# Side-chain edits in an antibody Fv directed at a Nocardia transcriptional regulator

The target is a helix-turn-helix transcriptional regulator from Nocardia, or possibly one domain of it: MAYRARLRSRTALRDVMSDRRIPVRVLARRAGCGKSIVGLLRSGARMTCTPAIAAKLAAGLDIPAETLFRIEE

The starting binder is an antibody Fv: VH: EVQLVQSGAEVKKPGSSVKVSCKASGGIRRFDSDSWVRQAPGQGLEWMGVIIWVYGSTDYAQKFQGRVTITADESTSTAYMELSSLRSEDTAVYYCARYPYSPSGNDSYYWGQGTLVTVSS VL: NFMLTQPHSVSESPGKTVTISCTRSSGSILMVFVQWYQQRPGSAPTTVIYRNTNRPSGVPDRFSGSIDSSSNSASLTISGLKTEDEADYYCQSYDLIANQIVFGGGTKLTVL

The site is largely helical. One side includes target Arg8, Asp15, Val16, Asp19 and Arg20, while the other runs from Asp62 through Glu66 and Thr67 to a strand bearing Arg70 and Ile71. Binder residues are always marked VH or VL, and unmarked residues belong to the target. Numbering is sequential along each chain and follows no antibody scheme.

Each round edits the best design so far, called the template, and is judged against it. All structures and changes in binding described here are predictions, and none has been measured.

## Round 1: tryptophan in place of VH Pro103

As a result of placing tryptophan at VH 103, predicted affinity toward the target is lost. The proline, in CDR-H3, only grazes Asp19 and Arg20, and the tryptophan cannot be placed reliably. A bulky indole may fit this part of the loop poorly, although no contact establishes that. The template is unchanged.

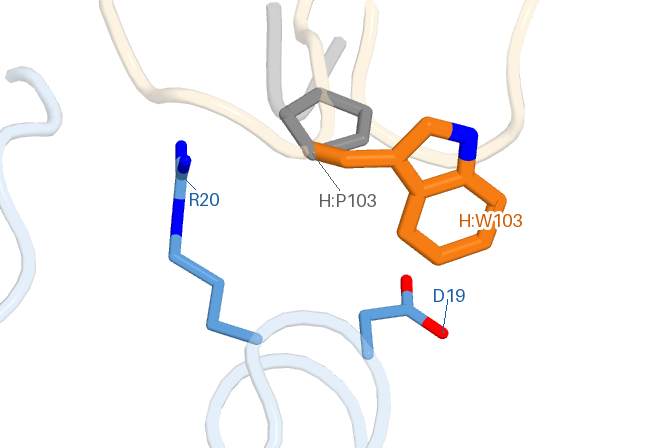
Tryptophan in place of VH Pro103, with the old side chain gray, the new one orange, and target Asp19 and Arg20 blue. In every panel, a dashed line is a polar contact in that particular model; only those that persist from model to model count as bonds in the text.

## Round 2: aspartate in place of VH Tyr101

Aspartate in place of VH Tyr101 probably makes a worse binder, according to the prediction. This CDR-H3 tyrosine lies against Val16, Asp19 and Arg20 and hydrogen-bonds to Asp19, whereas the aspartate's position is uncertain. The edit removes the ring and the hydrogen-bond donor, and plausibly brings a repelling charge near Asp19. The tyrosine stays.

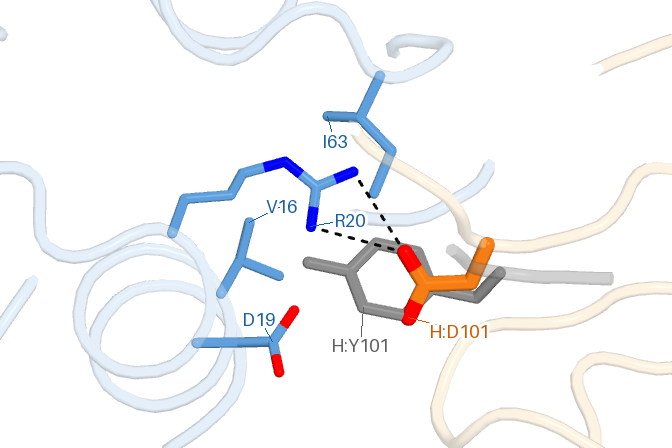
Aspartate in place of VH Tyr101, with target Val16, Asp19, Arg20 and Ile63.

## Round 3: glutamine in place of VL Asn99

Once glutamine stands in place of VL Asn99, the binder is predicted to hold the target more tightly. Both amides hydrogen-bond from CDR-L3 to the backbone of Ile71, but glutamine also packs against that residue. Nearby, VL Ile97 gains contact with Pro51. The extra methylene seems to add packing without sacrificing the polar bond, and the edit enters the template.

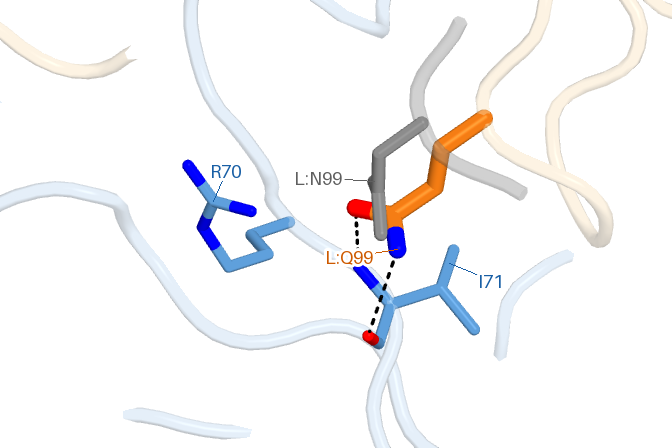
Glutamine in place of VL Asn99, with target Arg70 and Ile71.

## Round 4: aspartate in place of VH Tyr101

Upon introducing aspartate in place of VH Tyr101 in the updated template, the complex is expected to form far less readily. Here the tyrosine hydrogen-bonds to Asp19 and rests on Asp19, Arg20 and Ile63, while aspartate again has no dependable placement. A short carboxylate appears ill suited to this partly acidic, partly nonpolar surface in either background. The edit is discarded.

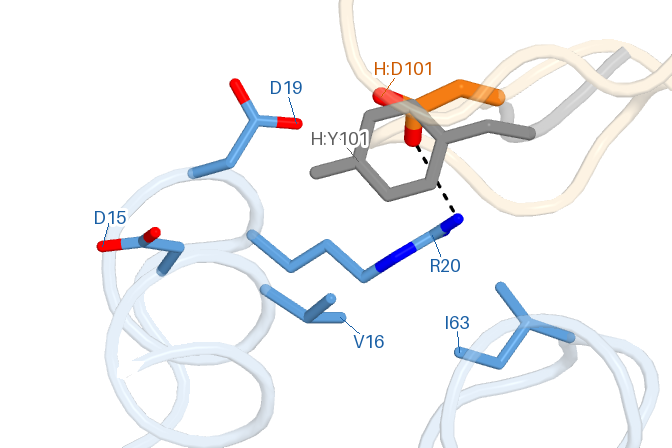
Aspartate in place of VH Tyr101, with target Asp15, Val16, Asp19, Arg20 and Ile63.

## Round 5: glutamate in place of VH Ser57

The variant with glutamate in place of VH Ser57 gains predicted affinity. In the template, this CDR-H2 serine only brushes Arg8 and Arg70, whereas glutamate forms salt bridges with both. Its greater reach and negative charge presumably complement this basic patch well enough to outweigh a lost contact between VL Leu96 and Ala65. The edit is carried forward.

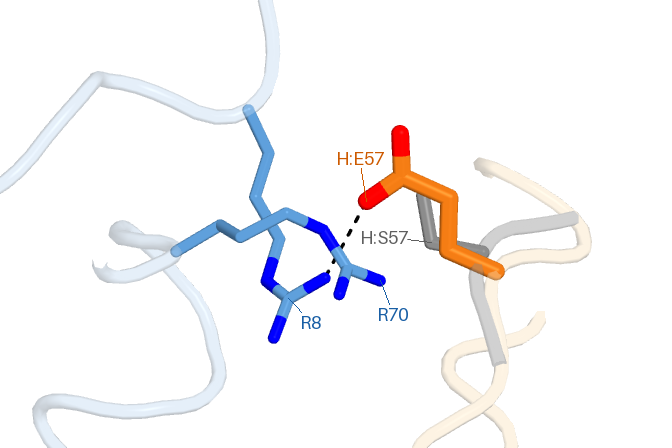
Glutamate in place of VH Ser57, with target Arg8 and Arg70.

## Round 6: glutamate in place of VH Ile52

As a result of putting glutamate in place of VH Ile52, much predicted affinity is lost. The isoleucine, also in CDR-H2, packs against Arg8 and Thr67, and no trustworthy arrangement emerges for its replacement. A nearby arginine does not guarantee that an acid will help: this position probably needs nonpolar packing, and a carboxylate is costly to remove from water. The template keeps isoleucine.

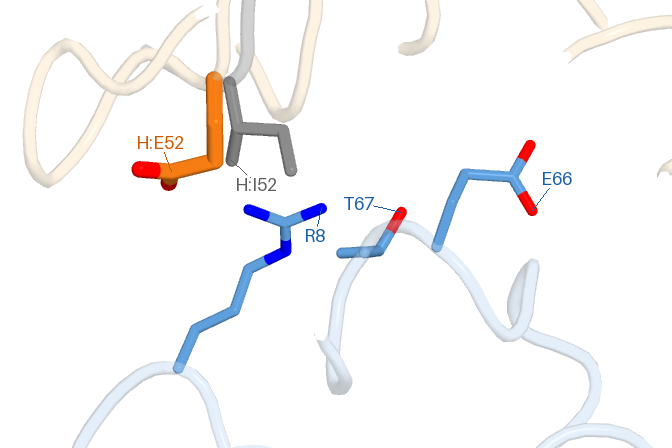
Glutamate in place of VH Ile52, the variant laid onto the earlier design's pose, with target Arg8, Glu66 and Thr67.

## Round 7: tryptophan in place of VH Gly105

Tryptophan in place of VH Gly105 is predicted to give a far worse binder. The CDR-H3 glycine lies just within reach of Arg20. Tryptophan finds no lasting partner on the target, and VL Phe33 loses its packing against Ala59. The loop may depend on glycine's small size or backbone freedom, so that a large residue disturbs the wider fit. Glycine is retained.

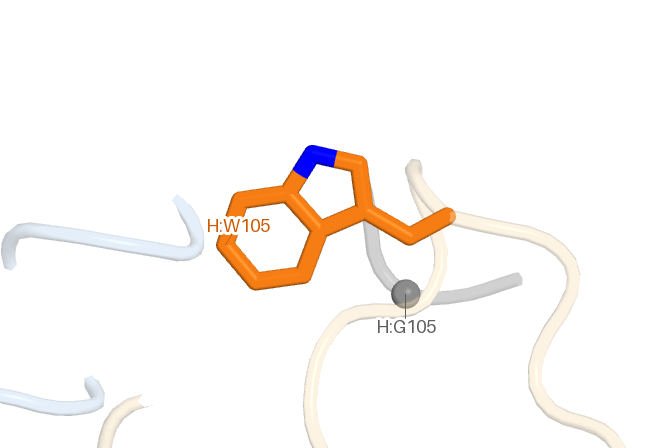
Tryptophan in place of VH Gly105, the old binder laid onto the new pose, with no target residue close enough to draw.

## Round 8: tyrosine in place of VH Glu57

Once tyrosine stands in place of VH Glu57, modelled binding is far looser. The salt bridges to Arg8 and Arg70 give way to a glancing contact with Arg8. Aromatic rings can stack on arginine, but the comparison of serine, glutamate and tyrosine suggests that negative charge is what counts here. Glutamate remains in the template.

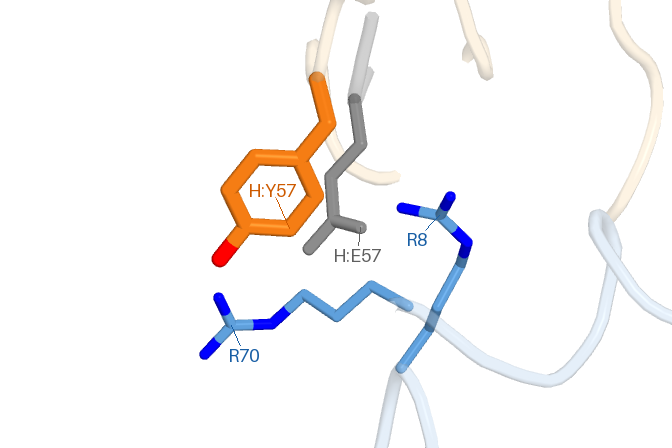
Tyrosine in place of VH Glu57, with target Arg8 and Arg70.

## Round 9: asparagine in place of VL Gln99

Upon restoring asparagine in place of VL Gln99, the complex is predicted to form less readily. The hydrogen bond to the Ile71 backbone survives, but the packing on that residue does not. Elsewhere, VH Glu57 loses its salt bridge to Arg70, VL Phe33 leaves Ala59 and VL Leu96 leaves Pro51, although VL Met31 gains contact with Ala55. Together with round 3, this suggests that the longer amide seats the loop better. Glutamine is kept.

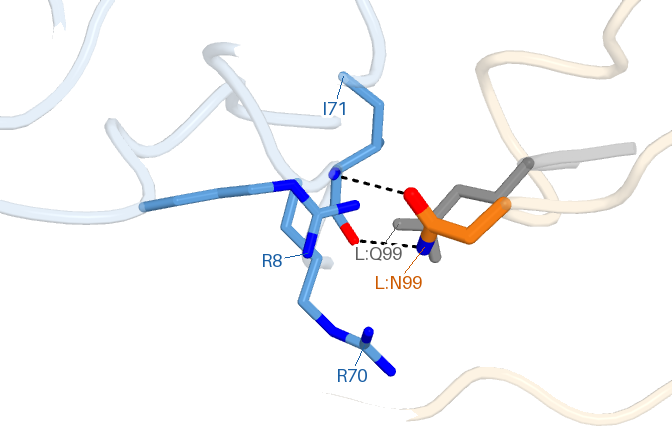
Asparagine in place of VL Gln99, with target Arg8, Arg70 and Ile71.

## Round 10: phenylalanine in place of VH Tyr101

The variant with phenylalanine in place of VH Tyr101 loses a great deal of predicted affinity. Its ring still contacts Val16, Asp19, Arg20 and Ile63, but the hydrogen bond to Asp19 disappears, as does a salt bridge between VH Asp107 and Arg20. Because the side chains differ only by a hydroxyl, that group appears to matter greatly, perhaps also by organizing neighbouring polar contacts. The template is unchanged.

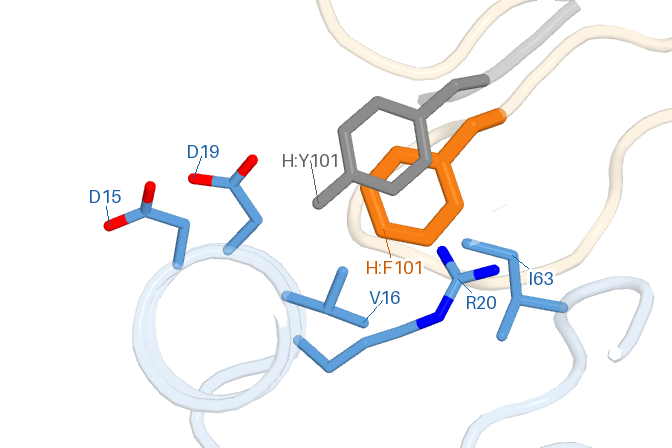
Phenylalanine in place of VH Tyr101, with target Asp15, Val16, Asp19, Arg20 and Ile63.

## Round 11: glycine in place of VH Tyr101 and lysine in place of VH Pro103

As a result of combining glycine in place of VH Tyr101 with lysine in place of VH Pro103, computed affinity falls. Glycine keeps none of the tyrosine's contacts, lysine lies against Arg20 where proline lay against Asp19, and the bridge from VH Asp107 to Arg20 is lost. Removal of the tyrosine is a likely cause, but this round does not separate the edits, and the contacts do not explain why the loss is smaller than with phenylalanine. Neither edit is kept.

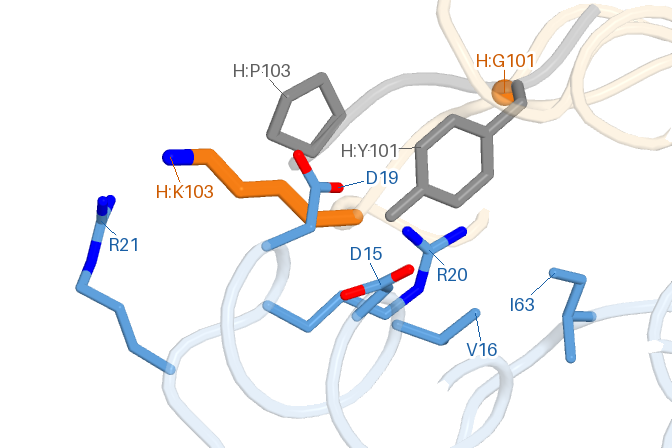
Glycine in place of VH Tyr101 and lysine in place of VH Pro103, with target Asp15, Val16, Asp19, Arg20, Arg21 and Ile63.

## Round 12: glutamate in place of VH Pro103

Glutamate in place of VH Pro103 is predicted to be a roughly neutral change. Like proline, it packs against Asp19. It adds a backbone hydrogen bond with Arg20 but brings its negative charge close to that of Asp19, and these effects may cancel. Proline therefore seems replaceable, though it stays in the template.

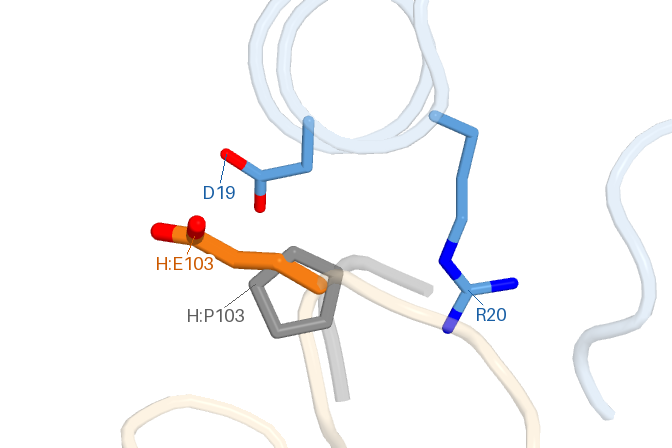
Glutamate in place of VH Pro103, with target Asp19 and Arg20.

## Round 13: tyrosine in place of VL Ile101

Once tyrosine stands in place of VL Ile101, the binder is expected to bind more tightly. The CDR-L3 isoleucine makes no persistent contact with the target, whereas tyrosine packs against Glu66 and hydrogen-bonds to it. VL Met31 also gains contact with Ala55. The longer side chain apparently spans the gap and offers a donor to an acidic partner. The edit joins the template.

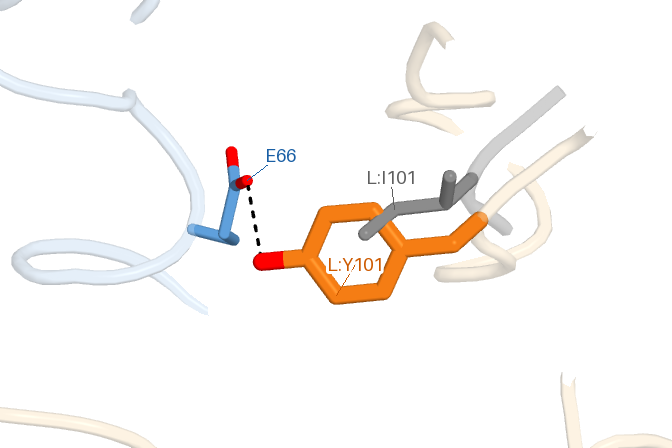
Tyrosine in place of VL Ile101, with target Glu66.

## Round 14: threonine in place of VH Ile28 and aspartate in place of VH Gly56

Upon introducing threonine in place of VH Ile28 and aspartate in place of VH Gly56, the complex is predicted to form more readily. Neither position, in CDR-H1 and CDR-H2 respectively, engages the target consistently before or after, and VL Phe33 loses contact with Pro64. The contacts do not explain the gain, and neither edit can be credited alone. Both are carried forward.

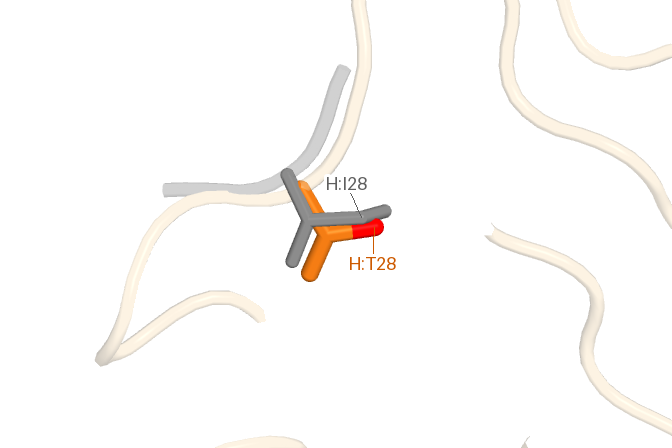
Threonine in place of VH Ile28, with no target residue close enough to draw.

## Round 15: glycine in place of VL Ala98

The variant with glycine in place of VL Ala98 keeps about the same predicted affinity. Neither residue has a stable contact with the target, so the methyl group at this CDR-L3 position seems to contribute little. The template retains alanine.

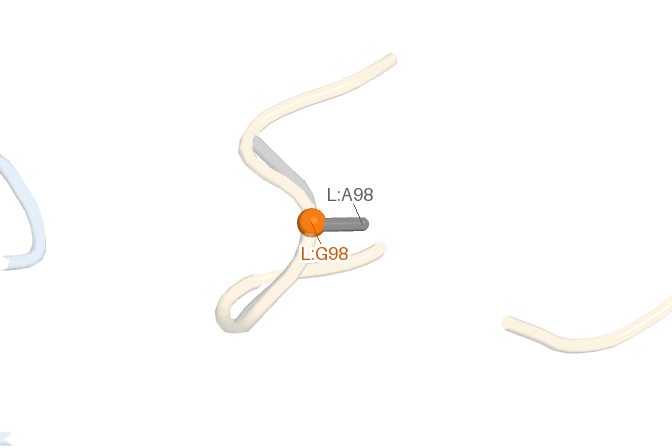
Glycine in place of VL Ala98, with no target residue close enough to draw.

## Round 16: arginine in place of VH Ser104

With arginine in place of VH Ser104, predicted affinity is neither appreciably gained nor lost. Both residues merely skim Arg20 from CDR-H3. The added charge may remain in solvent, where it would have little effect. Serine stays.

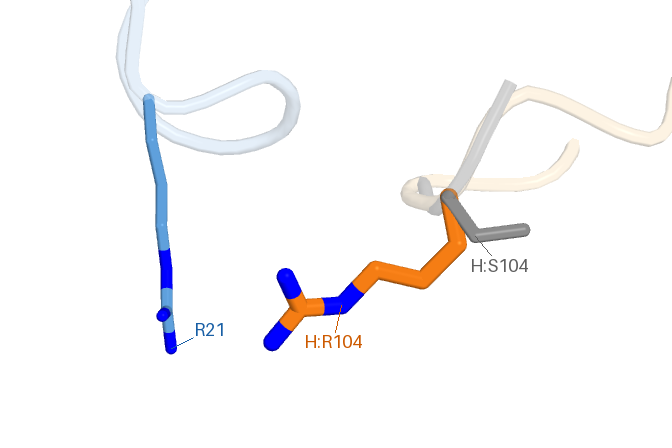
Arginine in place of VH Ser104, with target Arg21.

## The accumulated edits

The best design overall is the template left by round 14: VH: EVQLVQSGAEVKKPGSSVKVSCKASGGTRRFDSDSWVRQAPGQGLEWMGVIIWVYDETDYAQKFQGRVTITADESTSTAYMELSSLRSEDTAVYYCARYPYSPSGNDSYYWGQGTLVTVSS VL: NFMLTQPHSVSESPGKTVTISCTRSSGSILMVFVQWYQQRPGSAPTTVIYRNTNRPSGVPDRFSGSIDSSSNSASLTISGLKTEDEADYYCQSYDLIAQQYVFGGGTKLTVL

It differs from the start at VH Thr28, VH Asp56, VH Glu57, VL Gln99 and VL Tyr101. It is predicted to bind far better than the starting Fv, and its interface is modelled with confidence.

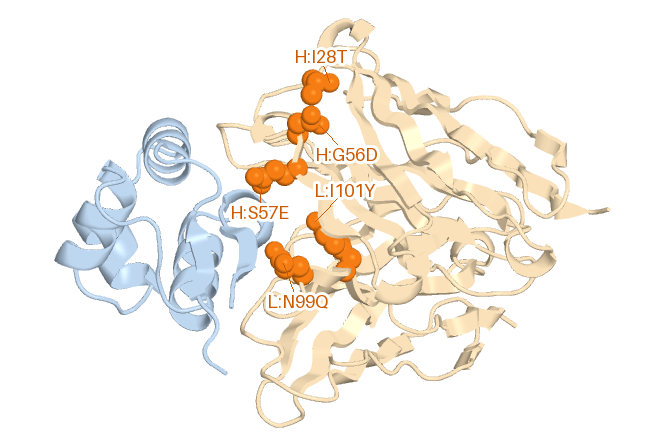
The whole final complex, with the target pale blue, the binder pale orange and the side chains that differ from the start as orange spheres.

## What the target asks of a binder

The predictions favor side chains that combine packing with a hydrogen bond. Tyrosine at VH 101 covers Val16 and Ile63 while bonding to Asp19, tyrosine at VL 101 both contacts and bonds to Glu66, and glutamine at VL 99 rests on Ile71 while bonding to its backbone.

At the basic patch, they favor glutamate at VH 57 beside a nonpolar isoleucine at VH 52. In the final model, VH Glu57 and VH Asp59 both pair with Arg8, although their earlier bridges to Arg70 are absent. VH Phe31, VL Phe33 and VL Leu96 supply further packing, but their preferences are untested. Threonine at VH 28 and aspartate at VH 56 are supported only as a pair.

The predictions argue against removing the hydroxyl or ring of VH Tyr101, placing an acid at VH 52, trading the charge at VH 57 for an aromatic ring, shortening the amide at VL 99, or introducing tryptophan at VH 103 or VH 105.